# Varying a Helical Minibinder Against Stromal Membrane-Associated Protein 1

Our target is the Arf-GAP domain of human stromal membrane-associated protein 1: QLILSKLLREEDNKYCADCEAKGPRWASWNIGVFICIRCAGIHRNLGVHISRVKSVNLDQWTAEQIQCMQDMGNTKARLLYEANLPENFRRPQTDQAVEFFIRDKYEKKKYYDKNAIAI

Our starting design is a 70-residue minibinder: PSPREREHAELRRRLPYFVADIRREIRELQRALAAGTLSRREKRGTRREIRYAHLEIREFTIRFMQAMAQ

The predicted pose of the binder on its target:
């Protein structure tokens, strides 16, 4: 809990990894991102084989789950999962557009490049 | 105290602060709507944020009730 609070003070973790809404209170612990309530709902609909959602403040966290968040975070996740966004990309804001973007990003891995954090 | 008792005490302590924080956000968004300075697009976005803030309070309350019942 204290570790998660410290992580949320990092600049990129202050905004939802997917829609950039301020003050995310949810997380996908296997992906390693902090997300808002809307995006958390969408992540749940992807299925637990893709995204495993927890409340930062109300759910119990194992040491392994906390370590996943420490190892990733929104900065690294953006580098990996948004490596190949189009040049004129605009962050979606409507519910439906955000849902399509999240499916493209994590289910289809349309913009993913595992070598984006080389070395 | 047992692990369950510690969990319940922590949840009882934390929930009101999170709800109050979200309610403050709602009031700020409502004031922005009332001020009459937002474009039509910005009003739609602001109303959407308010709906999700209410949903978040509801989800936290439901999770709290579920945790207390275990």
């Amino acid at each position: 809990q204290l570790i998660l609070s410290k992580l949320l003070r990092e600049e990129d973790n202050k905004y939802c990894a997917d829609c950039e809404a301020k003050g995310p209170r949810w997380a996908s612990w296997n992906i390693g991102v902090f997300i808002c309530i809307r995006c958390a709902g969408i992540h749940r609909n992807l299925g637990v084989h893709i995204s495993r959602v927890k409340s930062v403040n109300l759910d119990q966290w194992t040491a392994e789950q906390i370590q996943c968040m420490q190892d990733m975070g929104n900065t690294k996740a953006r580098l990996l999962y948004e490596a190949n966004l189009p040049e004129n990309f605009r962050r979606p804001q409507t519910d439906q557009a955000v849902e399509f973007f999240i499916r493209d990003k994590y289910e289809k891995k349309k913009y993913y490049d595992k070598n984006a954090i080389a070395i | 105290p047992s692990p369950r008792e510690r969990e319940h005490a922590e949840l009882r302590r934390r929930l009101p602060y999170f709800v109050a924080d979200i309610r403050r956000e709602i009031r700020e968004l409502q004031r922005a709507l009332a001020a009459g300075t937002l474009s039509r697009r910005e009003k739609r976005g602001t109303r959407r944020e308010i709906r999700y803030a209410h949903l978040e309070i509801r989800e936290f309350t439901i999770r709290f009730m579920q945790a207390m019942a275990q």

Let's get to know the site. The target offers Arg25, Trp26 and Ser55 from its strands, Ile37, Arg38 and Asp95 from its helices, and a loop running from Asn57 through Leu58 and Asp59 to Gln60. The binder lays two helices across this mix of charged and oily groups.

Every structure and every effect on binding here comes from computation, not experiment. We build each mutant on the best design so far, which we call the template.

## Leucines 11 and 15 to phenylalanine, glutamates 25 and 56 to glutamine

From what the model says, changing leucines 11 and 15 to phenylalanine and glutamates 25 and 56 to glutamine likely diminishes binding greatly. In the template, both leucines rest against the target's Leu58, and both glutamates form salt bridges with its Arg25. The mutant cannot be placed reliably on the target.

Glutamine keeps glutamate's shape but drops its charge, so lost attraction to Arg25 is a plausible cause. The bulky new rings could also contribute. We keep the template.

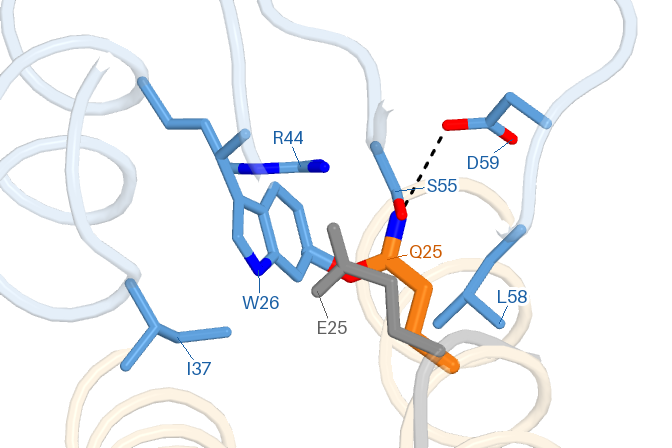
Binder glutamate 25 to glutamine, superimposed near target Trp26, Ile37 and Leu58, with the old side chain gray, the new one orange and target residues blue. Here and below, any dashes link polar atoms that lie close in one sampled model; some don't hold up in repeat predictions, and the text doesn't count them.

## Glutamate 10 to leucine, tyrosine 52 to tryptophan, leucine 55 to valine, glutamate 56 to tyrosine

The model suggests that glutamate 10 to leucine, tyrosine 52 to tryptophan, leucine 55 to valine and glutamate 56 to tyrosine together leave affinity lower than before. The binder's Glu10 has no stable partner, but the other three, on the second helix, all lean on the target's Ile37. Tyr52 also hydrogen-bonds to the target's Asp95, and Glu56 to its Trp26.

The new pose is uncertain, so we can only suspect that reshaping this face and removing its acid spoils the fit. The template stands.

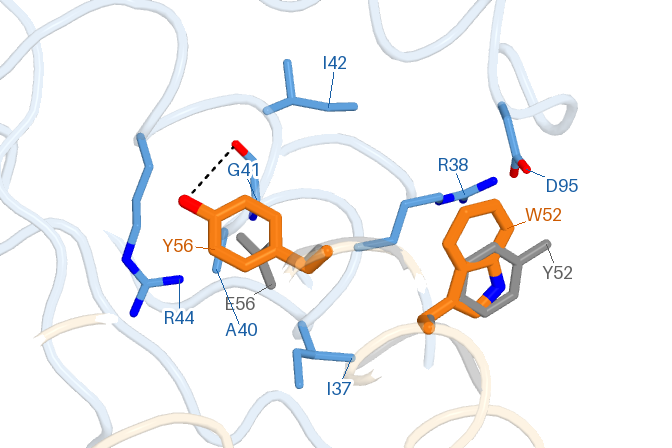
Binder glutamate 56 to tyrosine and tyrosine 52 to tryptophan, superimposed near target Ile37, Arg38 and Asp95.

## Isoleucine 22 to threonine, glutamate 25 to glutamine, glutamate 56 to valine, arginine 63 to aspartate

With isoleucine 22 to threonine, glutamate 25 to glutamine, glutamate 56 to valine and arginine 63 to aspartate, the binder is predicted to rank far below the template. The first three positions originally surround the target's Arg25, while Arg63 pairs with the target's Asp59.

We have stripped acids from around a positive charge and put an acid where a negative charge awaits. Either could hurt, but no dependable pose emerges to tell us. We set this mutant aside.

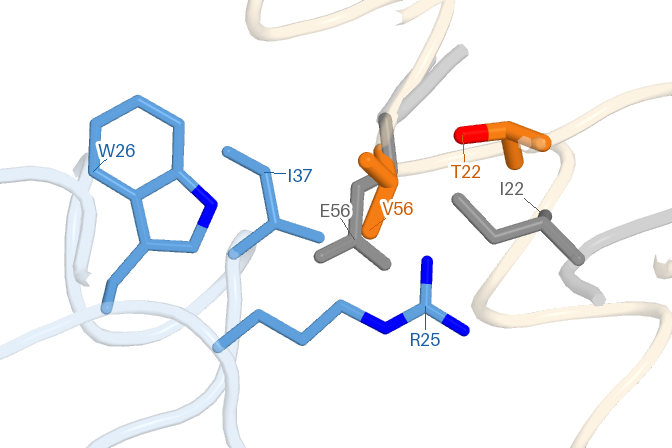
Binder glutamate 56 to valine and isoleucine 22 to threonine, with target Arg25, Trp26 and Ile37.

## Leucine 11 to threonine

If we change leucine 11 to threonine, binding is expected to stay about flat. On the first helix, leucine sits against the target's Leu58, whereas the smaller, more polar threonine only grazes that residue and Gln60.

Elsewhere, the binder's Glu59 gains a salt bridge to target Arg44, and its Asp21 loses one to target Arg25. These shifts may balance out, or the leucine may contribute little. Leu11 stays.

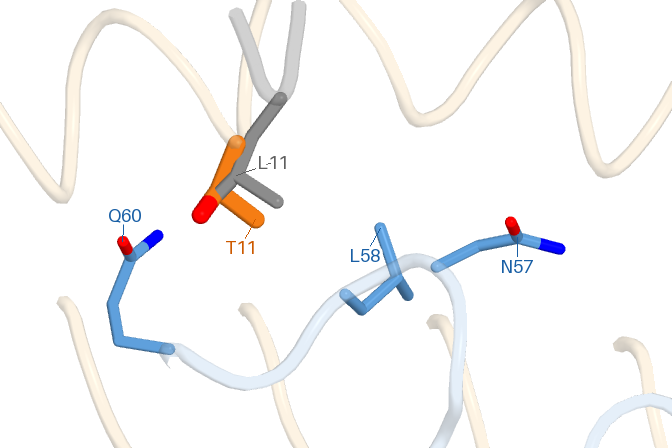
Binder leucine 11 to threonine, beside target Asn57, Leu58 and Gln60.

## Phenylalanine 60 to histidine

The predicted effect of phenylalanine 60 to histidine, judged against the template, is a slight improvement. This second-helix phenylalanine lies against the target's Arg25, Trp26 and Leu58. Histidine keeps the latter two and adds a hydrogen bond to the target's Ser55, which phenylalanine's ring has no polar atom to make.

That bond may explain the gain, although the binder's Phe18 also picks up target Arg25 as Asp21 lets go of it. We carry His60 forward.

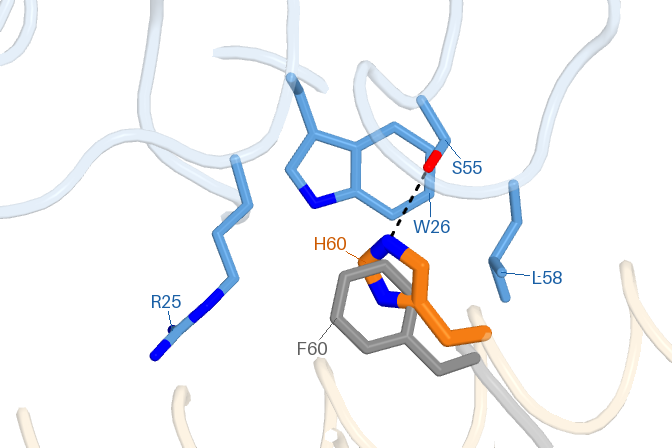
Binder phenylalanine 60 to histidine, among target Arg25, Trp26, Ser55 and Leu58.

## Isoleucine 22 to aspartate, glutamate 25 to tryptophan, glutamate 59 to leucine, phenylalanine 64 to tryptophan

According to the model, combining isoleucine 22 to aspartate, glutamate 25 to tryptophan, glutamate 59 to leucine and phenylalanine 64 to tryptophan likely weakens binding sharply. In the template, Ile22 and Glu25 engage the target's Arg25, Glu59 lies across its Trp26 and Ile37, and Phe64 brushes its Leu58.

The mutant finds no convincing placement. Again we have disturbed the partners of Arg25, though we cannot single out one mutation. Nothing is carried forward.

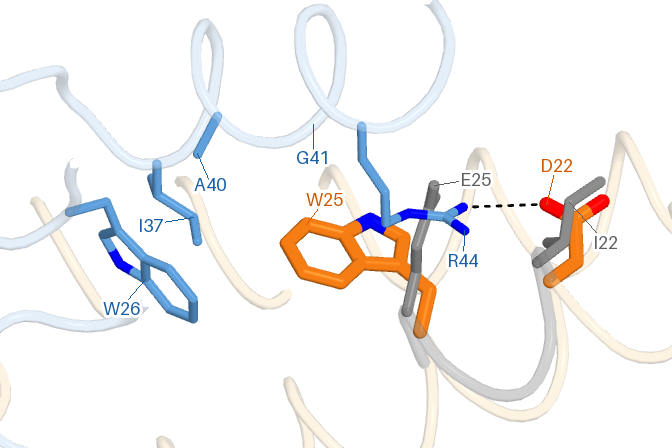
Binder glutamate 25 to tryptophan and isoleucine 22 to aspartate, superimposed near target Trp26, Ile37 and Arg44.

## Histidine 60 to serine

The model suggests that histidine 60 to serine leaves affinity about where it was. Serine only skims the target's Trp26 and Leu58, and the hydrogen bond to its Ser55 disappears. Among other shifts, the binder's Leu15 settles against Leu58, which may compensate.

So neither the ring nor its hydrogen bond looks indispensable. We retain His60.

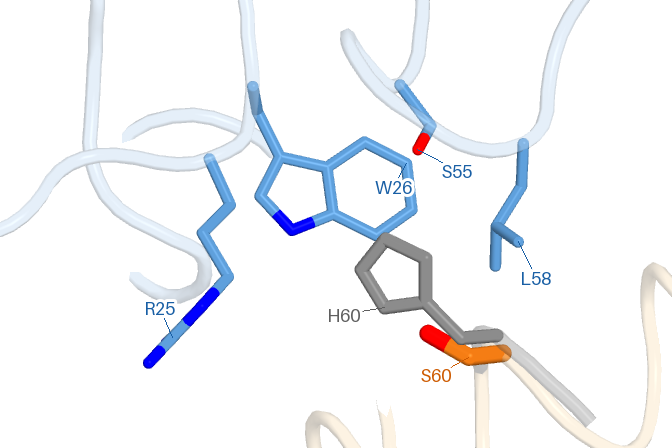
Binder histidine 60 to serine, with target Arg25, Trp26, Ser55 and Leu58.

## Glutamate 56 to aspartate

With glutamate 56 to aspartate, the binder is predicted to rank far above the template. Notice that both acids do the same jobs: a salt bridge to the target's Arg25, a hydrogen bond to its Trp26 and packing against its Ile37.

The differences lie further along the second helix. The binder's Arg48 and Tyr52 now reach target Ala21, and its Glu49 reaches target Lys22, while Arg51 and Tyr52 give up polar links to target Asp95. Aspartate is one carbon shorter and less flexible, so perhaps it seats the helix better; the contacts alone don't explain so large a gain. Asp56 joins the template.

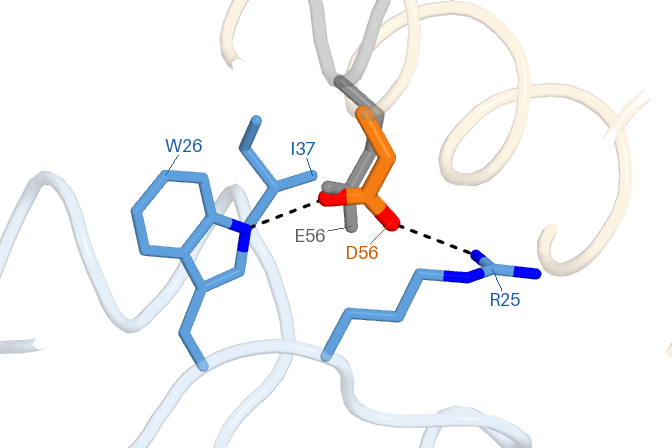
Binder glutamate 56 to aspartate, beside target Arg25, Trp26 and Ile37.

## Aspartate 21 to glutamate

If we change aspartate 21 to glutamate, computed binding stays essentially level. Neither acid makes lasting contact with the target from this first-helix position.

On the other helix, Phe64 gains packing against the target's Ser55, Leu58 and Asp59, while Arg63 loses its hold on target Trp26 and Asp59. It may be an even trade, and the template is unchanged.

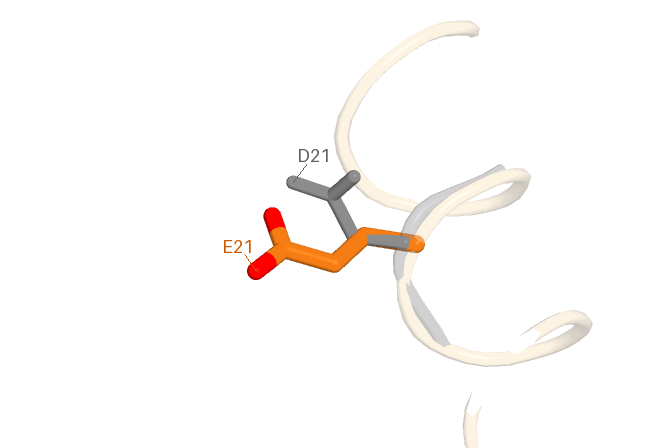
Binder aspartate 21 to glutamate, with no target residue near enough to draw.

## Phenylalanine 18 to valine, aspartate 21 to glutamate, glutamate 59 to methionine, alanine 67 to leucine

The modelled effect of phenylalanine 18 to valine, aspartate 21 to glutamate, glutamate 59 to methionine and alanine 67 to leucine is an improvement in binding. Val18 keeps phenylalanine's contact with the target's Asn57 but releases its Arg25 and Leu58. This time Glu21 does form a salt bridge with Arg25, possibly using room the ring has left.

Met59 covers the target's Trp26 and Ile37 as glutamate does, but without bringing a charge to that oily patch. Leu67 reaches the target's Leu58, which alanine does not. Each is chemically sensible, but the credit belongs to the set, and we carry all four forward.

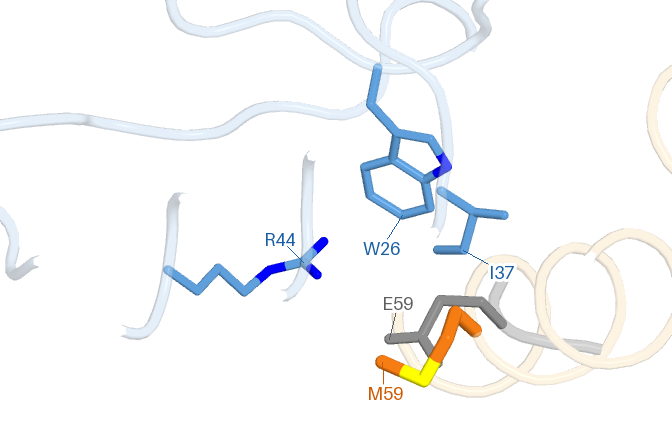
Binder glutamate 59 to methionine, with target Trp26, Ile37 and Arg44.

## Arginine 48 to asparagine

From what the model says, arginine 48 to asparagine likely has no real effect on binding. This second-helix arginine sits near the target's Arg38, positive beside positive, and neutral asparagine makes only glancing contact there.

You might expect relief from repulsion, but perhaps that repulsion is weak to begin with. Arg48 stays.

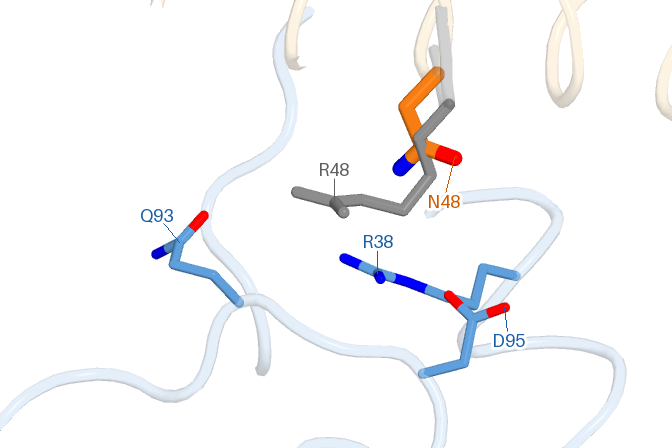
Binder arginine 48 to asparagine, near target Arg38, Gln93 and Asp95.

## Aspartate 56 to isoleucine

The model suggests that aspartate 56 to isoleucine leaves affinity far lower than before. Isoleucine's side chain can supply neither the salt bridge to the target's Arg25 nor the hydrogen bond to its Trp26, and the binder no longer has a well-defined position.

Because this mutation comes alone, it is our clearest sign that position 56 needs aspartate's kind of chemistry, even with the target's oily Ile37 next door. We keep Asp56.

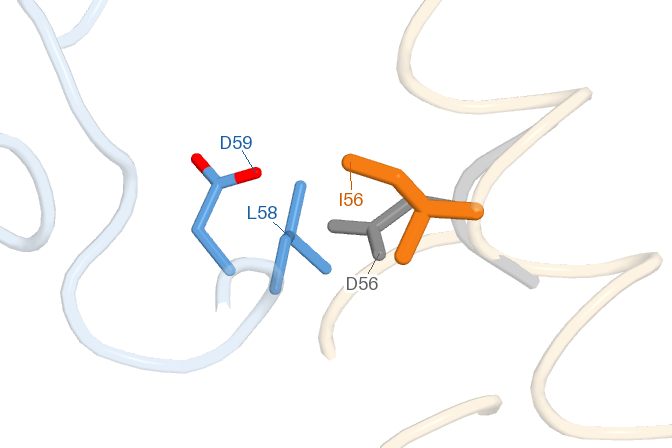
Binder aspartate 56 to isoleucine, superimposed near target Leu58 and Asp59.

## Histidine 60 to leucine

With histidine 60 to leucine, the binder is expected to rank below the template. Leucine still meets the target's Trp26 and Leu58, but loses contact with its Arg25 and the hydrogen bond to its Ser55.

Remember that serine loses that bond without penalty, on an earlier template. A better inference is that this partly polar spot prefers a polar residue to leucine or phenylalanine. His60 remains.

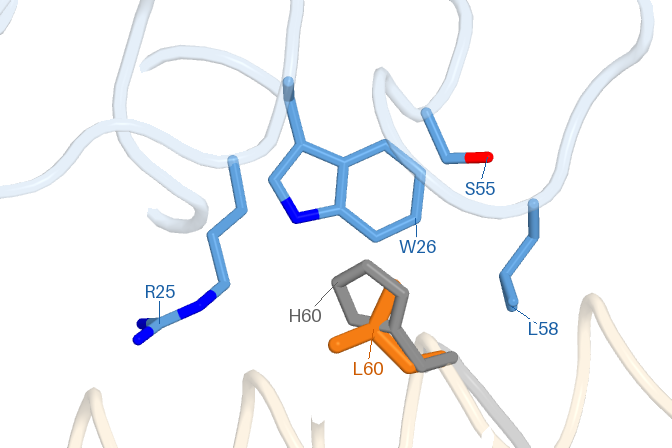
Binder histidine 60 to leucine, among target Arg25, Trp26, Ser55 and Leu58.

## Glutamate 7 to methionine, isoleucine 22 to tryptophan, arginine 48 to histidine, arginine 63 to glutamate

If we apply glutamate 7 to methionine, isoleucine 22 to tryptophan, arginine 48 to histidine and arginine 63 to glutamate, predicted binding falls steeply. In the template, these positions face the target's Gln60, Arg25, Arg38 and Asp59, respectively.

Tryptophan may crowd Arg25, and Glu63 may repel Asp59, but the mutant's pose is too doubtful to confirm either idea. We stay with the template.

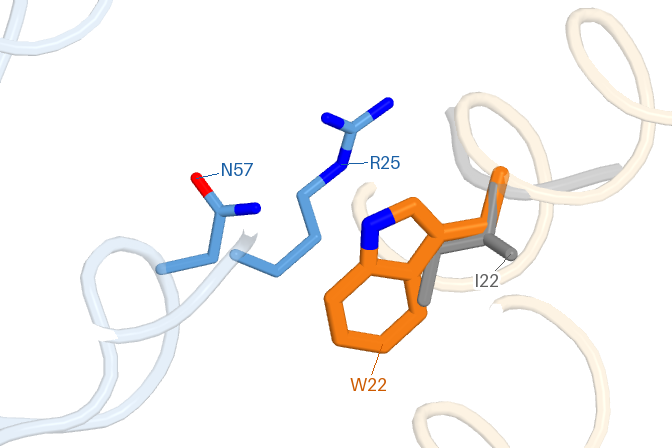
Binder isoleucine 22 to tryptophan, superimposed near target Arg25 and Asn57.

## Glutamate 21 to glutamine

The computed effect of glutamate 21 to glutamine on binding is roughly neutral. The salt bridge to the target's Arg25 becomes a hydrogen bond, and the binder's Arg41 gains a hydrogen bond to target Gln93.

With the binder's Glu25 and Asp56 already serving Arg25, further charge here seems optional. We keep Glu21.

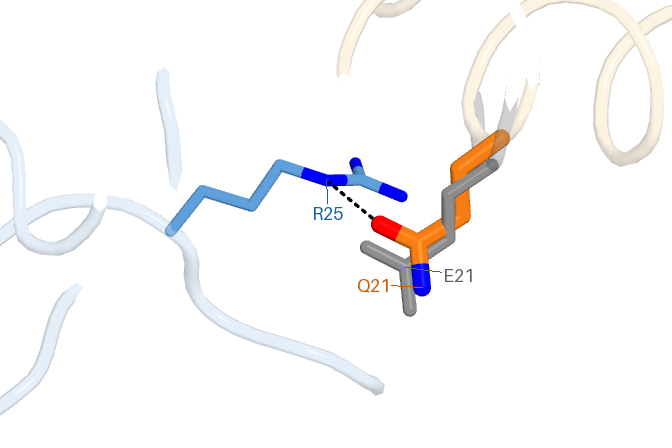
Binder glutamate 21 to glutamine, beside target Arg25.

## Arginine 48 to glutamate

Going by the model, arginine 48 to glutamate likely makes little difference to binding. Arginine lies near the target's positive Arg38; glutamate lies near its negative Asp95. We appear to have exchanged one like-charged neighbor for another, and the template stands.

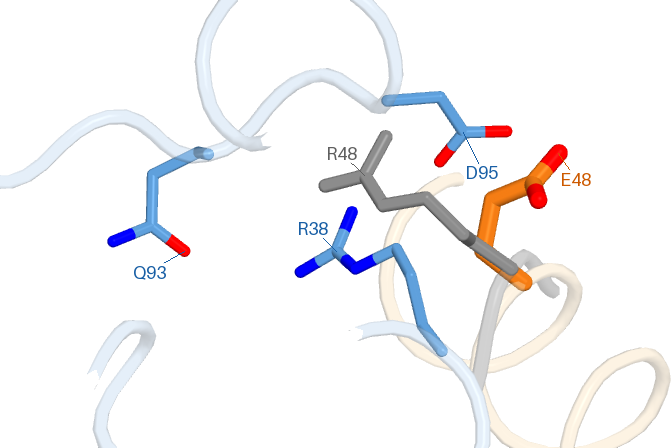
Binder arginine 48 to glutamate, with target Arg38, Gln93 and Asp95.

## Glutamate 7 to methionine, glutamate 25 to aspartate, leucine 29 to alanine, arginine 48 to glutamine

The model suggests that glutamate 7 to methionine, glutamate 25 to aspartate, leucine 29 to alanine and arginine 48 to glutamine leave affinity much as it was. Met7 preserves the contact with the target's Gln60, and Asp25 preserves the salt bridge with its Arg25. Position 29 has no regular partner either way, and Gln48 only brushes the target's Arg38, Gln93 and Asp95.

The set is probably tolerated because the existing interactions survive. We adopt none of it.

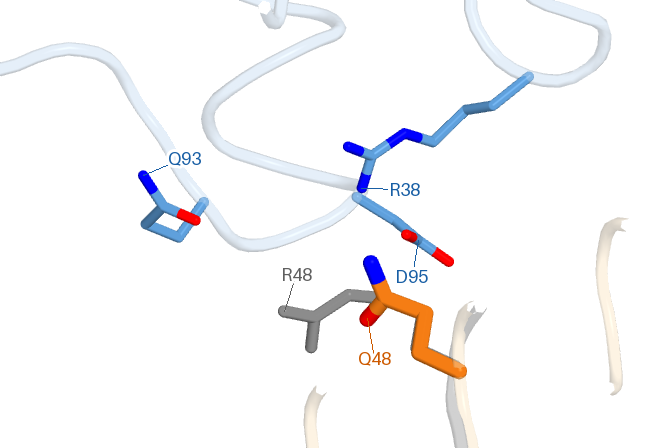
Binder arginine 48 to glutamine, near target Arg38, Gln93 and Asp95.

## The resulting design and what the target wants

Our best design carries phenylalanine 18 to valine, aspartate 21 to glutamate, glutamate 56 to aspartate, glutamate 59 to methionine, phenylalanine 60 to histidine and alanine 67 to leucine. It is predicted to bind far better than the start, with a confidently modelled interface.

Here is its sequence: PSPREREHAELRRRLPYVVAEIRREIRELQRALAAGTLSRREKRGTRREIRYAHLDIRMHTIRFMQLMAQ

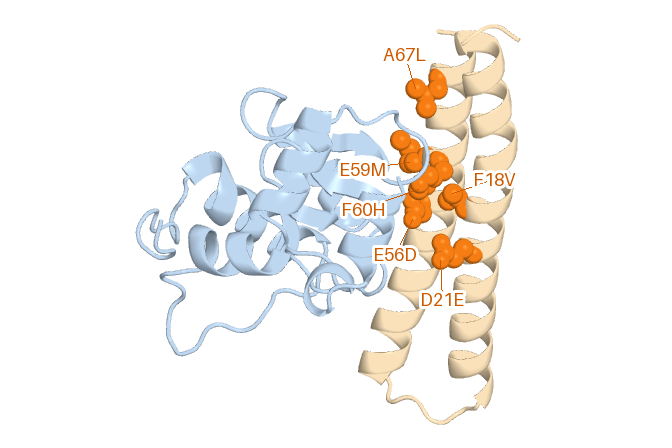
The whole complex, with the target pale blue, the binder pale orange and side chains that differ from the start as orange spheres.

So what should you take away? The predictions favor a binder organized around the target's Arg25 and Trp26. Above all, they favor aspartate at binder position 56. They also support an acid at 25 and isoleucine at 22, though that evidence comes from combined mutations. Position 21 can be charged or simply polar.

Around that center, the favored design covers the target's Ile37 with Tyr52, Leu55 and Met59, reaches its Leu58 with Leu67, and pairs its Asp59 with Arg63. Binder position 60 does best with polar histidine or serine, while 7, 11 and 48 allow some freedom.

The predictions argue against leucine at 60 and, less directly, against a bulky or polar residue at 22 or an acid at 63. Most firmly, they argue against trading the acid at 56 for a hydrophobic side chain.